Target, an HPt domain-containing protein from Cytophagales: MADKELIDLNQVRKIAYQDPDFTKEILNISIQEIPKITREIKTALEKKDSEASKQAVHKIKPTFYTLGSDHFGDLAKKVQDHLADGGELDSVIGEIEEIIAIEPVIIEEIKKKLTLLQGI

Starting binder, a nanobody of 117 residues: QVQLQESGGGLVQPGGSLRLSCAASGFTSRIKILRWYRQAPGEEREFVAFIVTNTGYTNYADSVKGRFTISRDNGKNTLYLQMNSLKPEDTAVYFCVANSAFEPPSWGQGTQVTVSS

The two are predicted to dock like this:
């Protein structure tokens, strides 16, 4: 059983070319962007808007992969591909709700990683 | 809308084991993520583990990996935390937490775990 971290600092550092300031900037940008996009996802799902749901999930997907949250990146990719293939929104509501529900956990973990980087 | 009740806490010696339970009731079909948190006196709450209800994907804090196991029963209304190789540092009140997409997180009242010789 692979015990991956929700936020993988080694992945973030790799994206940042090992630059400590850029690593922190990616994390700070993610704290700002994840709540915005999650609100878009919530709104799209409440309206039962399949195209808006697809577009909002597409927006958050690269943020998950940049953070090393591959489970949620893969989940976002699954939803996006399903809707792009003309699949019914109702069949992926559970997956979309999972993406929405992880937001406070991911934000907590990003803040913990920022605190760790400042204390080093 | 979701009520959570923890049980199974107690006093145990270092190296011992405990199994915590969390019974969920109410609108439990809306729960997407179930979590365990803990809080030692004078400390901030600390993440322990979560499980995604749909897929069974699990995640653990580094401090408990390999010692603790999060799981759910077949009825999916009870969350468990199997705690092995307990250390004094694991002494805390343990909280069950439920996340859903459109509601604030629901918290249980907590159960005390004390690891002491």
């Amino acid at each position: 059983m692979a015990d991956k971290e929700l936020i993988d600092l080694n992945q973030v550092r790799k994206i940042a070319y090992q630059d400590p300031d850029f690593t922190k900037e990616i994390l700070n940008i993610s704290i700002q962007e994840i709540p915005k996009i999650t609100r878009e996802i919530k709104t799209a799902l409440e309206k039962k808007d399949s195209e808006a749901s697809k577009q909002a999930v597409h927006k958050i997907k690269p943020t998950f992969y940049t953070l090393g949250s591959d489970h949620f990146g893969d989940l976002a990719k699954k939803v996006q591909d399903h809707l792009a293939d003309g699949g019914e929104l109702d069949s992926v509501i559970g997956e979309i709700e999972e993406i929405i529900a992880i937001e406070p956990v991911i934000i907590e973990e990003i803040k913990k990683k920022l605190t760790l980087l400042q204390g080093i | 809308q979701v009520q959570l009740q923890e049980s199974g806490g107690g006093l145990v010696q270092p190296g011992g084991s405990l199994r915590l339970s969390c019974a969920a009731s109410g609108f439990t079909s809306r729960i997407k993520i179930l979590r365990w948190y803990r809080q030692a006196p004078g400390e901030e709450r600390e993440f322990v583990a979560f499980i995604v209800t749909n897929t069974g994907y699990t995640n653990y804090a580094d401090s408990v990996k390999g010692r603790f196991t999060i799981s759910r029963d077949n009825g999916k209304n009870t969350l468990y935390l199997q705690m092995n190789s307990l250390k004094p540092e694991d002494t805390a009140v343990y909280f069950c937490v439920a996340n859903s997409a459109f509601e604030p997180p629901s918290w249980g009242q907590g159960t005390q775990v004390t690891v002491s010789s």

The site is mostly helical. On the target, an acidic stretch (Glu95, Glu97, Glu98) runs into a nonpolar one (Ile100, Ala101, Ile102, Val105), followed by Glu108. Target His71 and Phe72 and the loop from Asp3 to Leu6 lie by the binder's CDR2, while target Lys42, Leu45 and Glu46 meet CDR3. Numbering is sequential along each chain and follows no antibody scheme.

All structures and binding effects here are computed rather than measured, and may be mistaken. Each mutant is made from, and compared with, the best design so far, called the parent sequence.

## Mutant 1: S100T

With S100T installed, the nanobody is predicted to be a better binder. Its CDR3 Ser100 only grazes target Ala101, and threonine does the same, so the contacts do not explain the gain. The branched side chain may steady the loop. Thr100 enters the parent sequence.

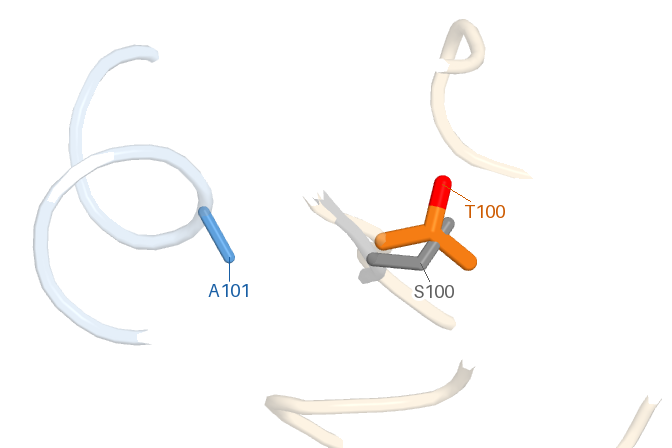
S100T beside target Ala101, with the old side chain in gray, the new one in orange and target residues in blue. In every panel, a dashed line is a polar contact in that particular model; a bond that most other predictions lack is treated as absent in the text.

## Mutant 2: F102E

The predicted verdict on F102E is strongly destabilizing for binding. Binder Phe102, in CDR3, rests against target Lys42, Leu45 and Glu46, whereas the glutamate mutant cannot be placed reliably. The change probably costs a broad nonpolar contact while bringing negative charge near Glu46. Phe102 stays.

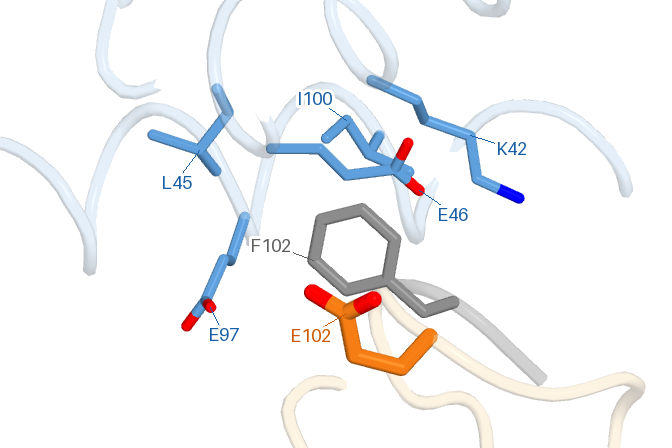
F102E with target Lys42, Leu45 and Glu46.

## Mutant 3: Y57D

Following Y57D, the modelled complex shows severely impaired binding. Binder Tyr57, in CDR2, lies against target His71; with aspartate, no dependable arrangement emerges. A short, charged side chain is presumably a poor substitute for a ring at this aromatic patch. The change is dropped.

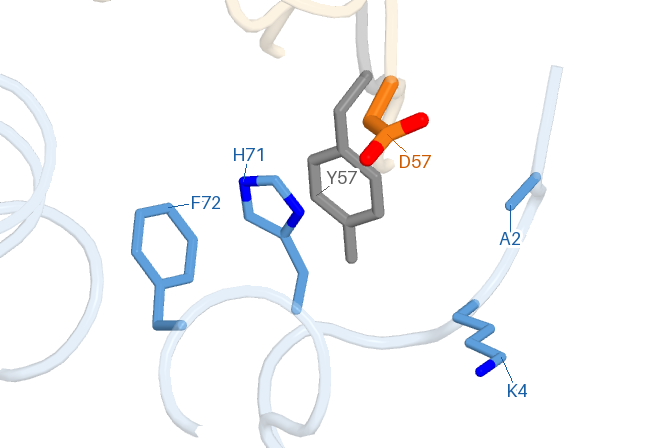
Y57D with target His71 and Phe72.

## Mutant 4: F50W

With F50W in place, the nanobody is expected to bind less well. Its CDR2 Phe50 sits among target Leu6, Ile102 and Val105, and the tryptophan mutant's position on the target is uncertain. Both residues are aromatic, so the larger indole may simply not fit this hydrophobic cluster. Phe50 is kept.

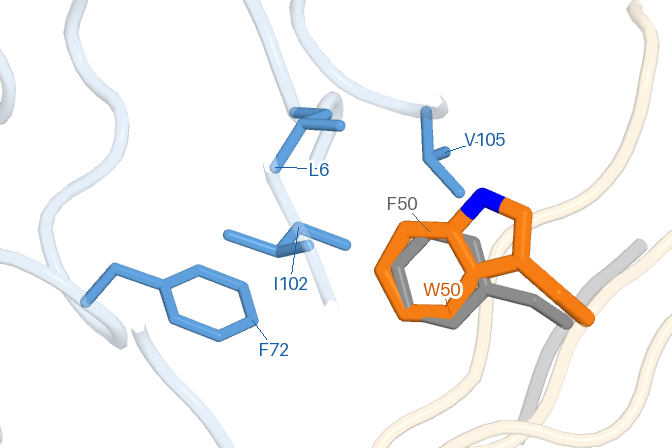
F50W among target Leu6, Phe72, Ile102 and Val105.

## Mutant 5: I33V + A101S

The pair I33V + A101S is computed to be destabilizing for binding. In CDR1, Val33 touches target Ala101 and Ile102, as isoleucine does. In CDR3, Ser101 keeps alanine's contacts with target Glu97 and Ile100 and adds a hydrogen bond to the Glu97 backbone. Binder Asn54 also gains contact with target Glu98, and binder Tyr57 with target Phe72.

These additions do not account for the decline, and this mutant alone cannot assign it to either change. Neither is kept.

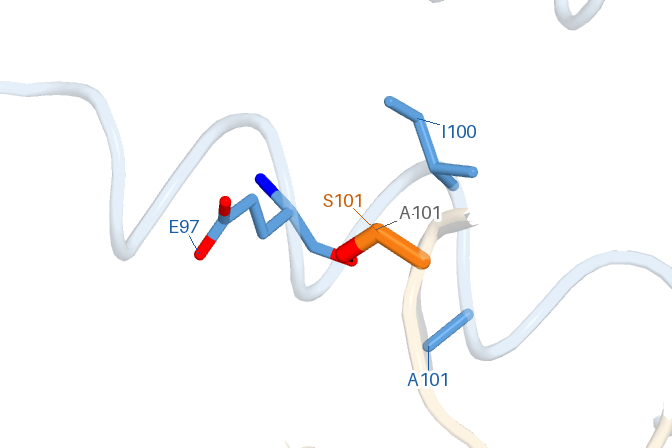
A101S with target Glu97, Ile100 and Ala101.

## Mutant 6: I33F

Following I33F, predicted binding falls sharply. Binder Ile33 fits against target Ala101 and Ile102, but phenylalanine leaves the complex without a trustworthy model. A rigid ring is probably too bulky this close to the helix. Ile33 remains.

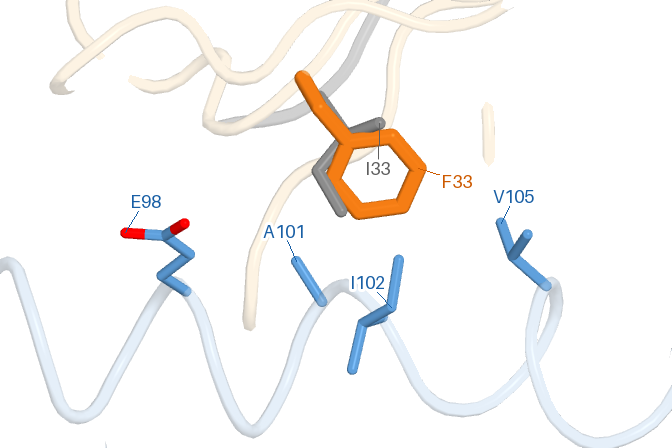
I33F facing target Glu98, Ala101, Ile102 and Val105.

## Mutant 7: T55A

With T55A installed, the nanobody is predicted to be an about equivalent binder. Its CDR2 Thr55 leans on target His71, which alanine hardly reaches. That contact appears to contribute little in this parent sequence, which stays as it is.

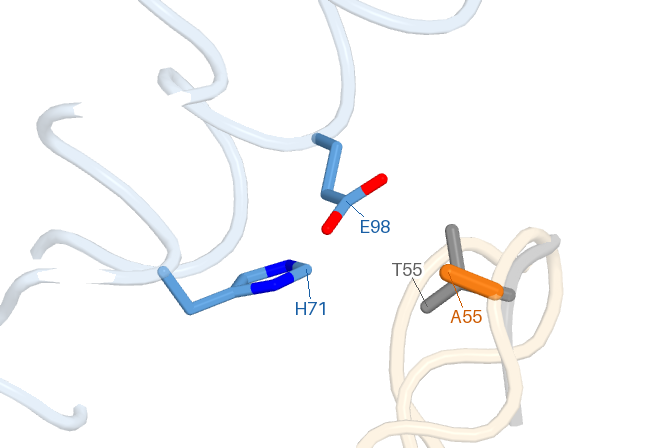
T55A near target His71 and Glu98.

## Mutant 8: N54Y

The computed verdict on N54Y is destabilizing for binding. Binder Asn54, in CDR2, only brushes target Glu98, and the tyrosine mutant has no well-defined placement. A bulky ring may suit this acidic edge poorly, or it may disturb the loop. The change is not adopted.

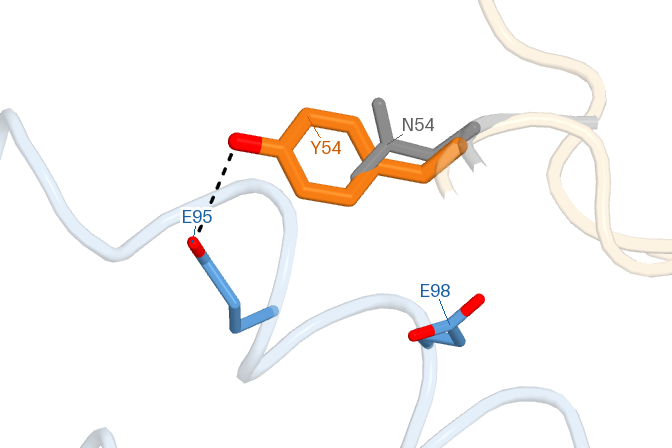
N54Y near target Glu95 and Glu98.

## Mutant 9: R35S + A101L

Following R35S + A101L, the complex is predicted to show greatly impaired binding. In the parent sequence, CDR1 Arg35 lies on target Val105, and CDR3 Ala101 tucks against target Glu97 and Ile100. The mutant cannot be positioned with confidence. Serine gives up reach and positive charge near target Glu108, and leucine may crowd a small space, but the two effects cannot be separated. Both changes are discarded.

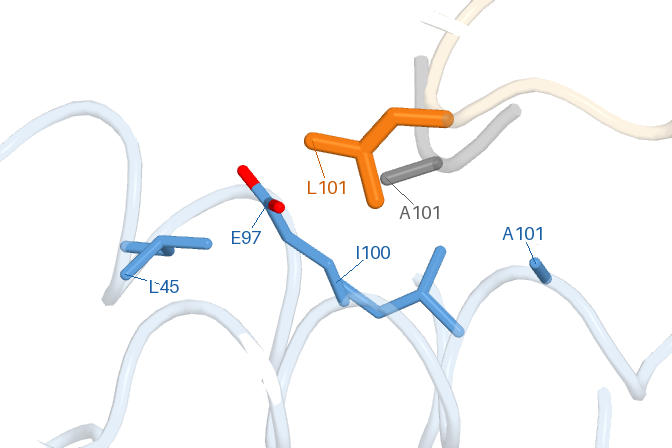
A101L with target Leu45, Glu97, Ile100 and Ala101.

## Mutant 10: I33V

With I33V alone, the nanobody is expected to be an inferior binder. Valine still meets target Ala101 and Ile102 but, being a carbon shorter, probably fills the space less completely. This change could therefore explain the decline in mutant 5, leaving the effect of A101S unknown. Ile33 stays.

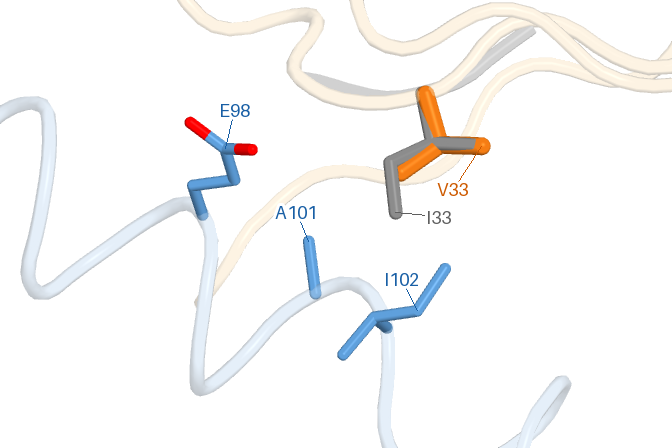
I33V facing target Glu98, Ala101 and Ile102.

## Mutant 11: F102M

F102M is predicted to be destabilizing for binding. The binder's ring on target Lys42, Leu45 and Glu46 gives way to a flexible chain, and the modelled binding mode becomes uncertain. Methionine is nonpolar too, which suggests that shape matters here as well as hydrophobicity. The parent sequence keeps Phe102.

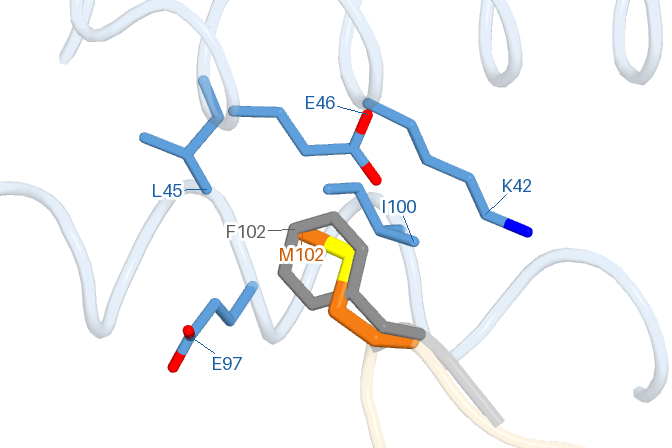
F102M with target Lys42, Leu45 and Glu46.

## Mutant 12: V52R

Following V52R, modelled binding is much weaker. Binder Val52, in CDR2, presses against target Glu98, while arginine yields no credible complex. Its charge complements glutamate, but there is probably no room for so long a side chain. The change is dropped.

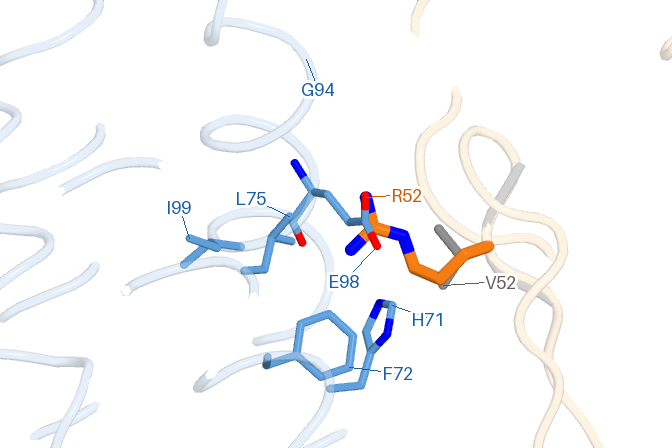
V52R laid onto the parent sequence's pose, with target His71, Phe72, Leu75 and Glu98.

## Mutant 13: V52T

With V52T installed, the nanobody is predicted to be a far superior binder. Threonine keeps valine's shape and its contact with target Glu98, but trades a methyl for a hydroxyl. Nearby, binder Asn54 now meets target Gly94, and binder Thr55 hydrogen-bonds to target His71 and Glu98.

The new bonds come from a neighbor, so a small polar residue at position 52 may help by letting CDR2 settle against the acidic helix. Thr52 joins the parent sequence.

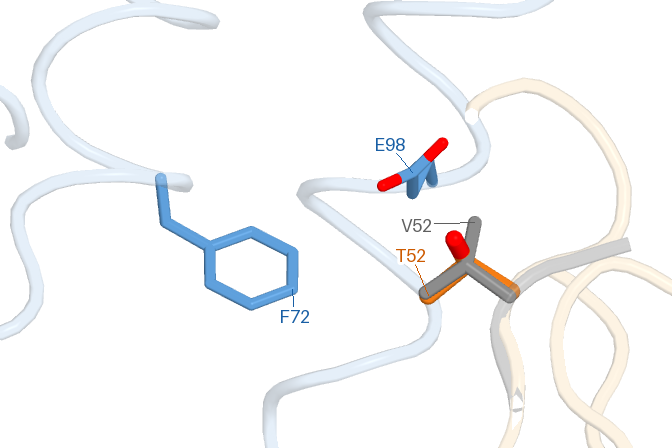
V52T with target Phe72 and Glu98.

## Mutant 14: F102H

The predicted verdict on F102H is destabilizing for binding. Where binder Phe102 covers target Lys42, Leu45 and Glu46, histidine makes only glancing contact with target Glu46 and Glu97. Together with the glutamate and methionine mutants, this points to a need for a ring that is both broad and nonpolar. Phe102 is retained.

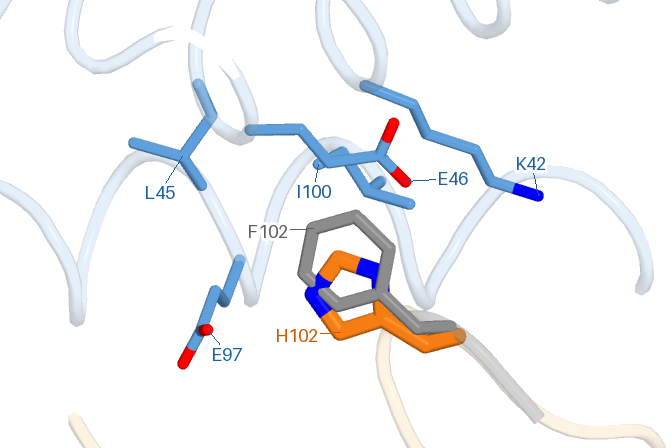
F102H with target Lys42, Leu45, Glu46 and Glu97.

## Mutant 15: Y57L

Following Y57L, the computed complex shows markedly impaired binding. Leucine still touches target His71 and Phe72, as tyrosine does, but binder Asn54 loses its contact with target Gly94. Since aspartate also fares badly, the flat aromatic ring seems important, perhaps for seating CDR2 as a whole. Tyr57 stays.

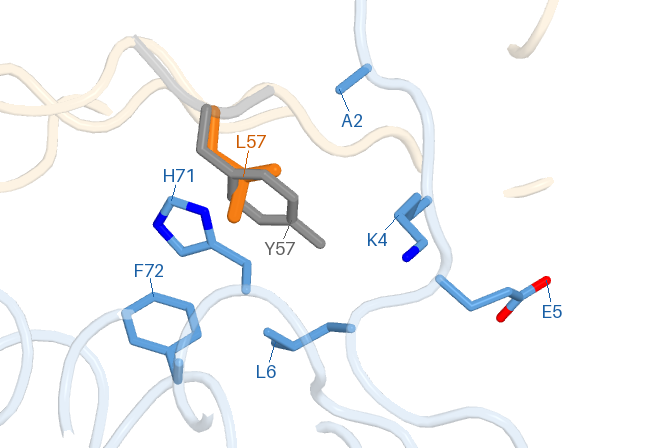
Y57L with target His71, Phe72 and the loop around Lys4.

## Mutant 16: K32A + N54K

With K32A + N54K in place, the nanobody is expected to be a better binder. In CDR1, Lys32 touches target Glu97 and Ala101 and forms a salt bridge with Glu97. Ala32 instead rests on target Glu97 and Glu98, and binder Arg30 takes over the salt bridge.

In CDR2, Lys54 extends asparagine's contact with target Gly94 to Glu95 and Glu98, and makes a backbone hydrogen bond to Glu98. Binder Thr53 and Thr55 gain such bonds too, although Thr55 loses its packing against target His71. A flexible, positive side chain plausibly suits this acidic edge better than the tyrosine tried earlier, and alanine may allow a closer approach. Neither change can be credited alone, and both enter the parent sequence.

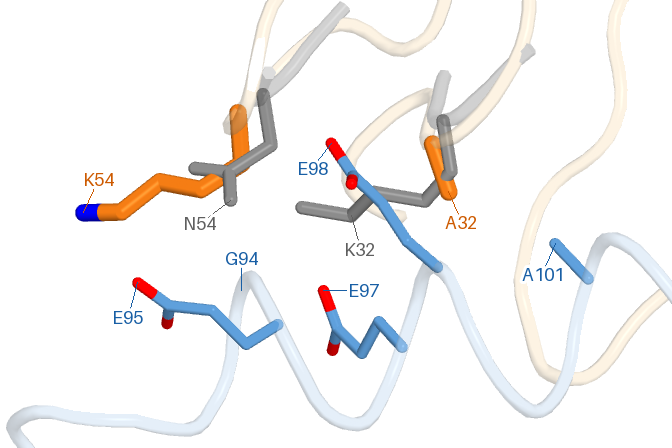
K32A + N54K with target Gly94, Glu95, Glu97, Glu98 and Ala101.

## Mutant 17: I33R

I33R is computed to be strongly destabilizing for binding. Binder Ile33 lies on target Ala101 and Ile102, and with arginine no reliable complex is found. A long, charged side chain probably mismatches this nonpolar patch, which now appears selective for both size and chemistry. Ile33 is kept.

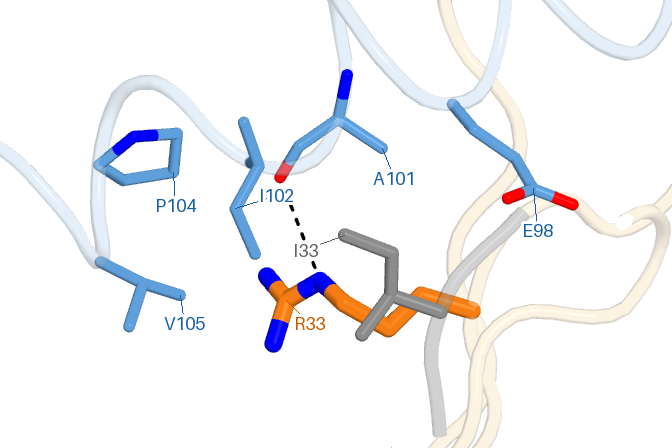
I33R facing target Glu98, Ala101, Ile102 and Val105.

## Mutant 18: T52V

Following T52V, predicted binding drops steeply. Valine touches target Glu98 just as threonine does. Binder Thr55 regains its packing on target His71, while binder Ala32 loses contact with target Glu97. These small shifts explain little, but the reversal supports the value of the hydroxyl at position 52 even with Ala32 and Lys54 present. Thr52 stays.

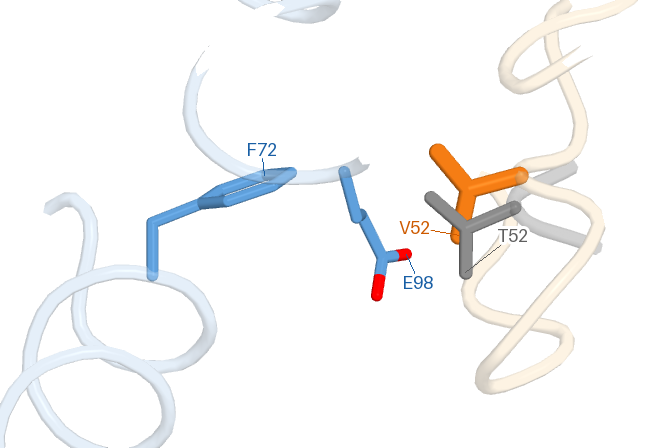
T52V with target Phe72 and Glu98.

## The resulting design

The best design is mutant 16, which carries K32A + V52T + N54K + S100T. It is predicted to bind far better than the starting nanobody, and its interface is modelled with confidence.

Final sequence: QVQLQESGGGLVQPGGSLRLSCAASGFTSRIAILRWYRQAPGEEREFVAFITTKTGYTNYADSVKGRFTISRDNGKNTLYLQMNSLKPEDTAVYFCVANTAFEPPSWGQGTQVTVSS

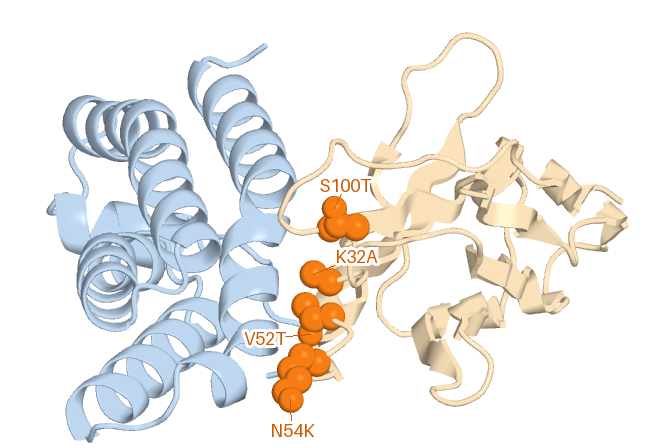
The whole final complex, with the target in pale blue, the binder in pale orange and the side chains that differ from the start as orange spheres.

## What this target wants

At the target's acidic stretch, the predictions favor a polar CDR2 that hydrogen-bonds to Glu98, here through binder Thr53, Lys54 and Thr55. The clearest preference is at binder position 52, for a compact threonine over valine or arginine. Lys54 and Ala32 are favored as a pair, with binder Arg30 supplying the salt bridge to target Glu97. In CDR3, Thr100 is preferred to serine for reasons the contacts leave open.

Around this polar center, the predictions favor closely fitted hydrophobic and aromatic side chains. Binder Ile33 suits target Ala101 and Ile102, and binder Phe50 suits target Leu6, Ile102 and Val105. Binder Tyr57 provides a ring against target His71 and Phe72, and binder Phe102 a nonpolar ring across target Lys42, Leu45 and Glu46. Binder Arg35 and Ala101 are best left in place, though the evidence comes only from paired changes.

The predictions argue against charge at binder positions 33, 57 and 102, extra bulk at 33, 50 and 52, and tyrosine at 54. They also disfavor trimming Ile33 or replacing the rings at 57 and 102 with nonaromatic chains. Positive charge appears welcome at the acidic edge, but only where the side chain has room.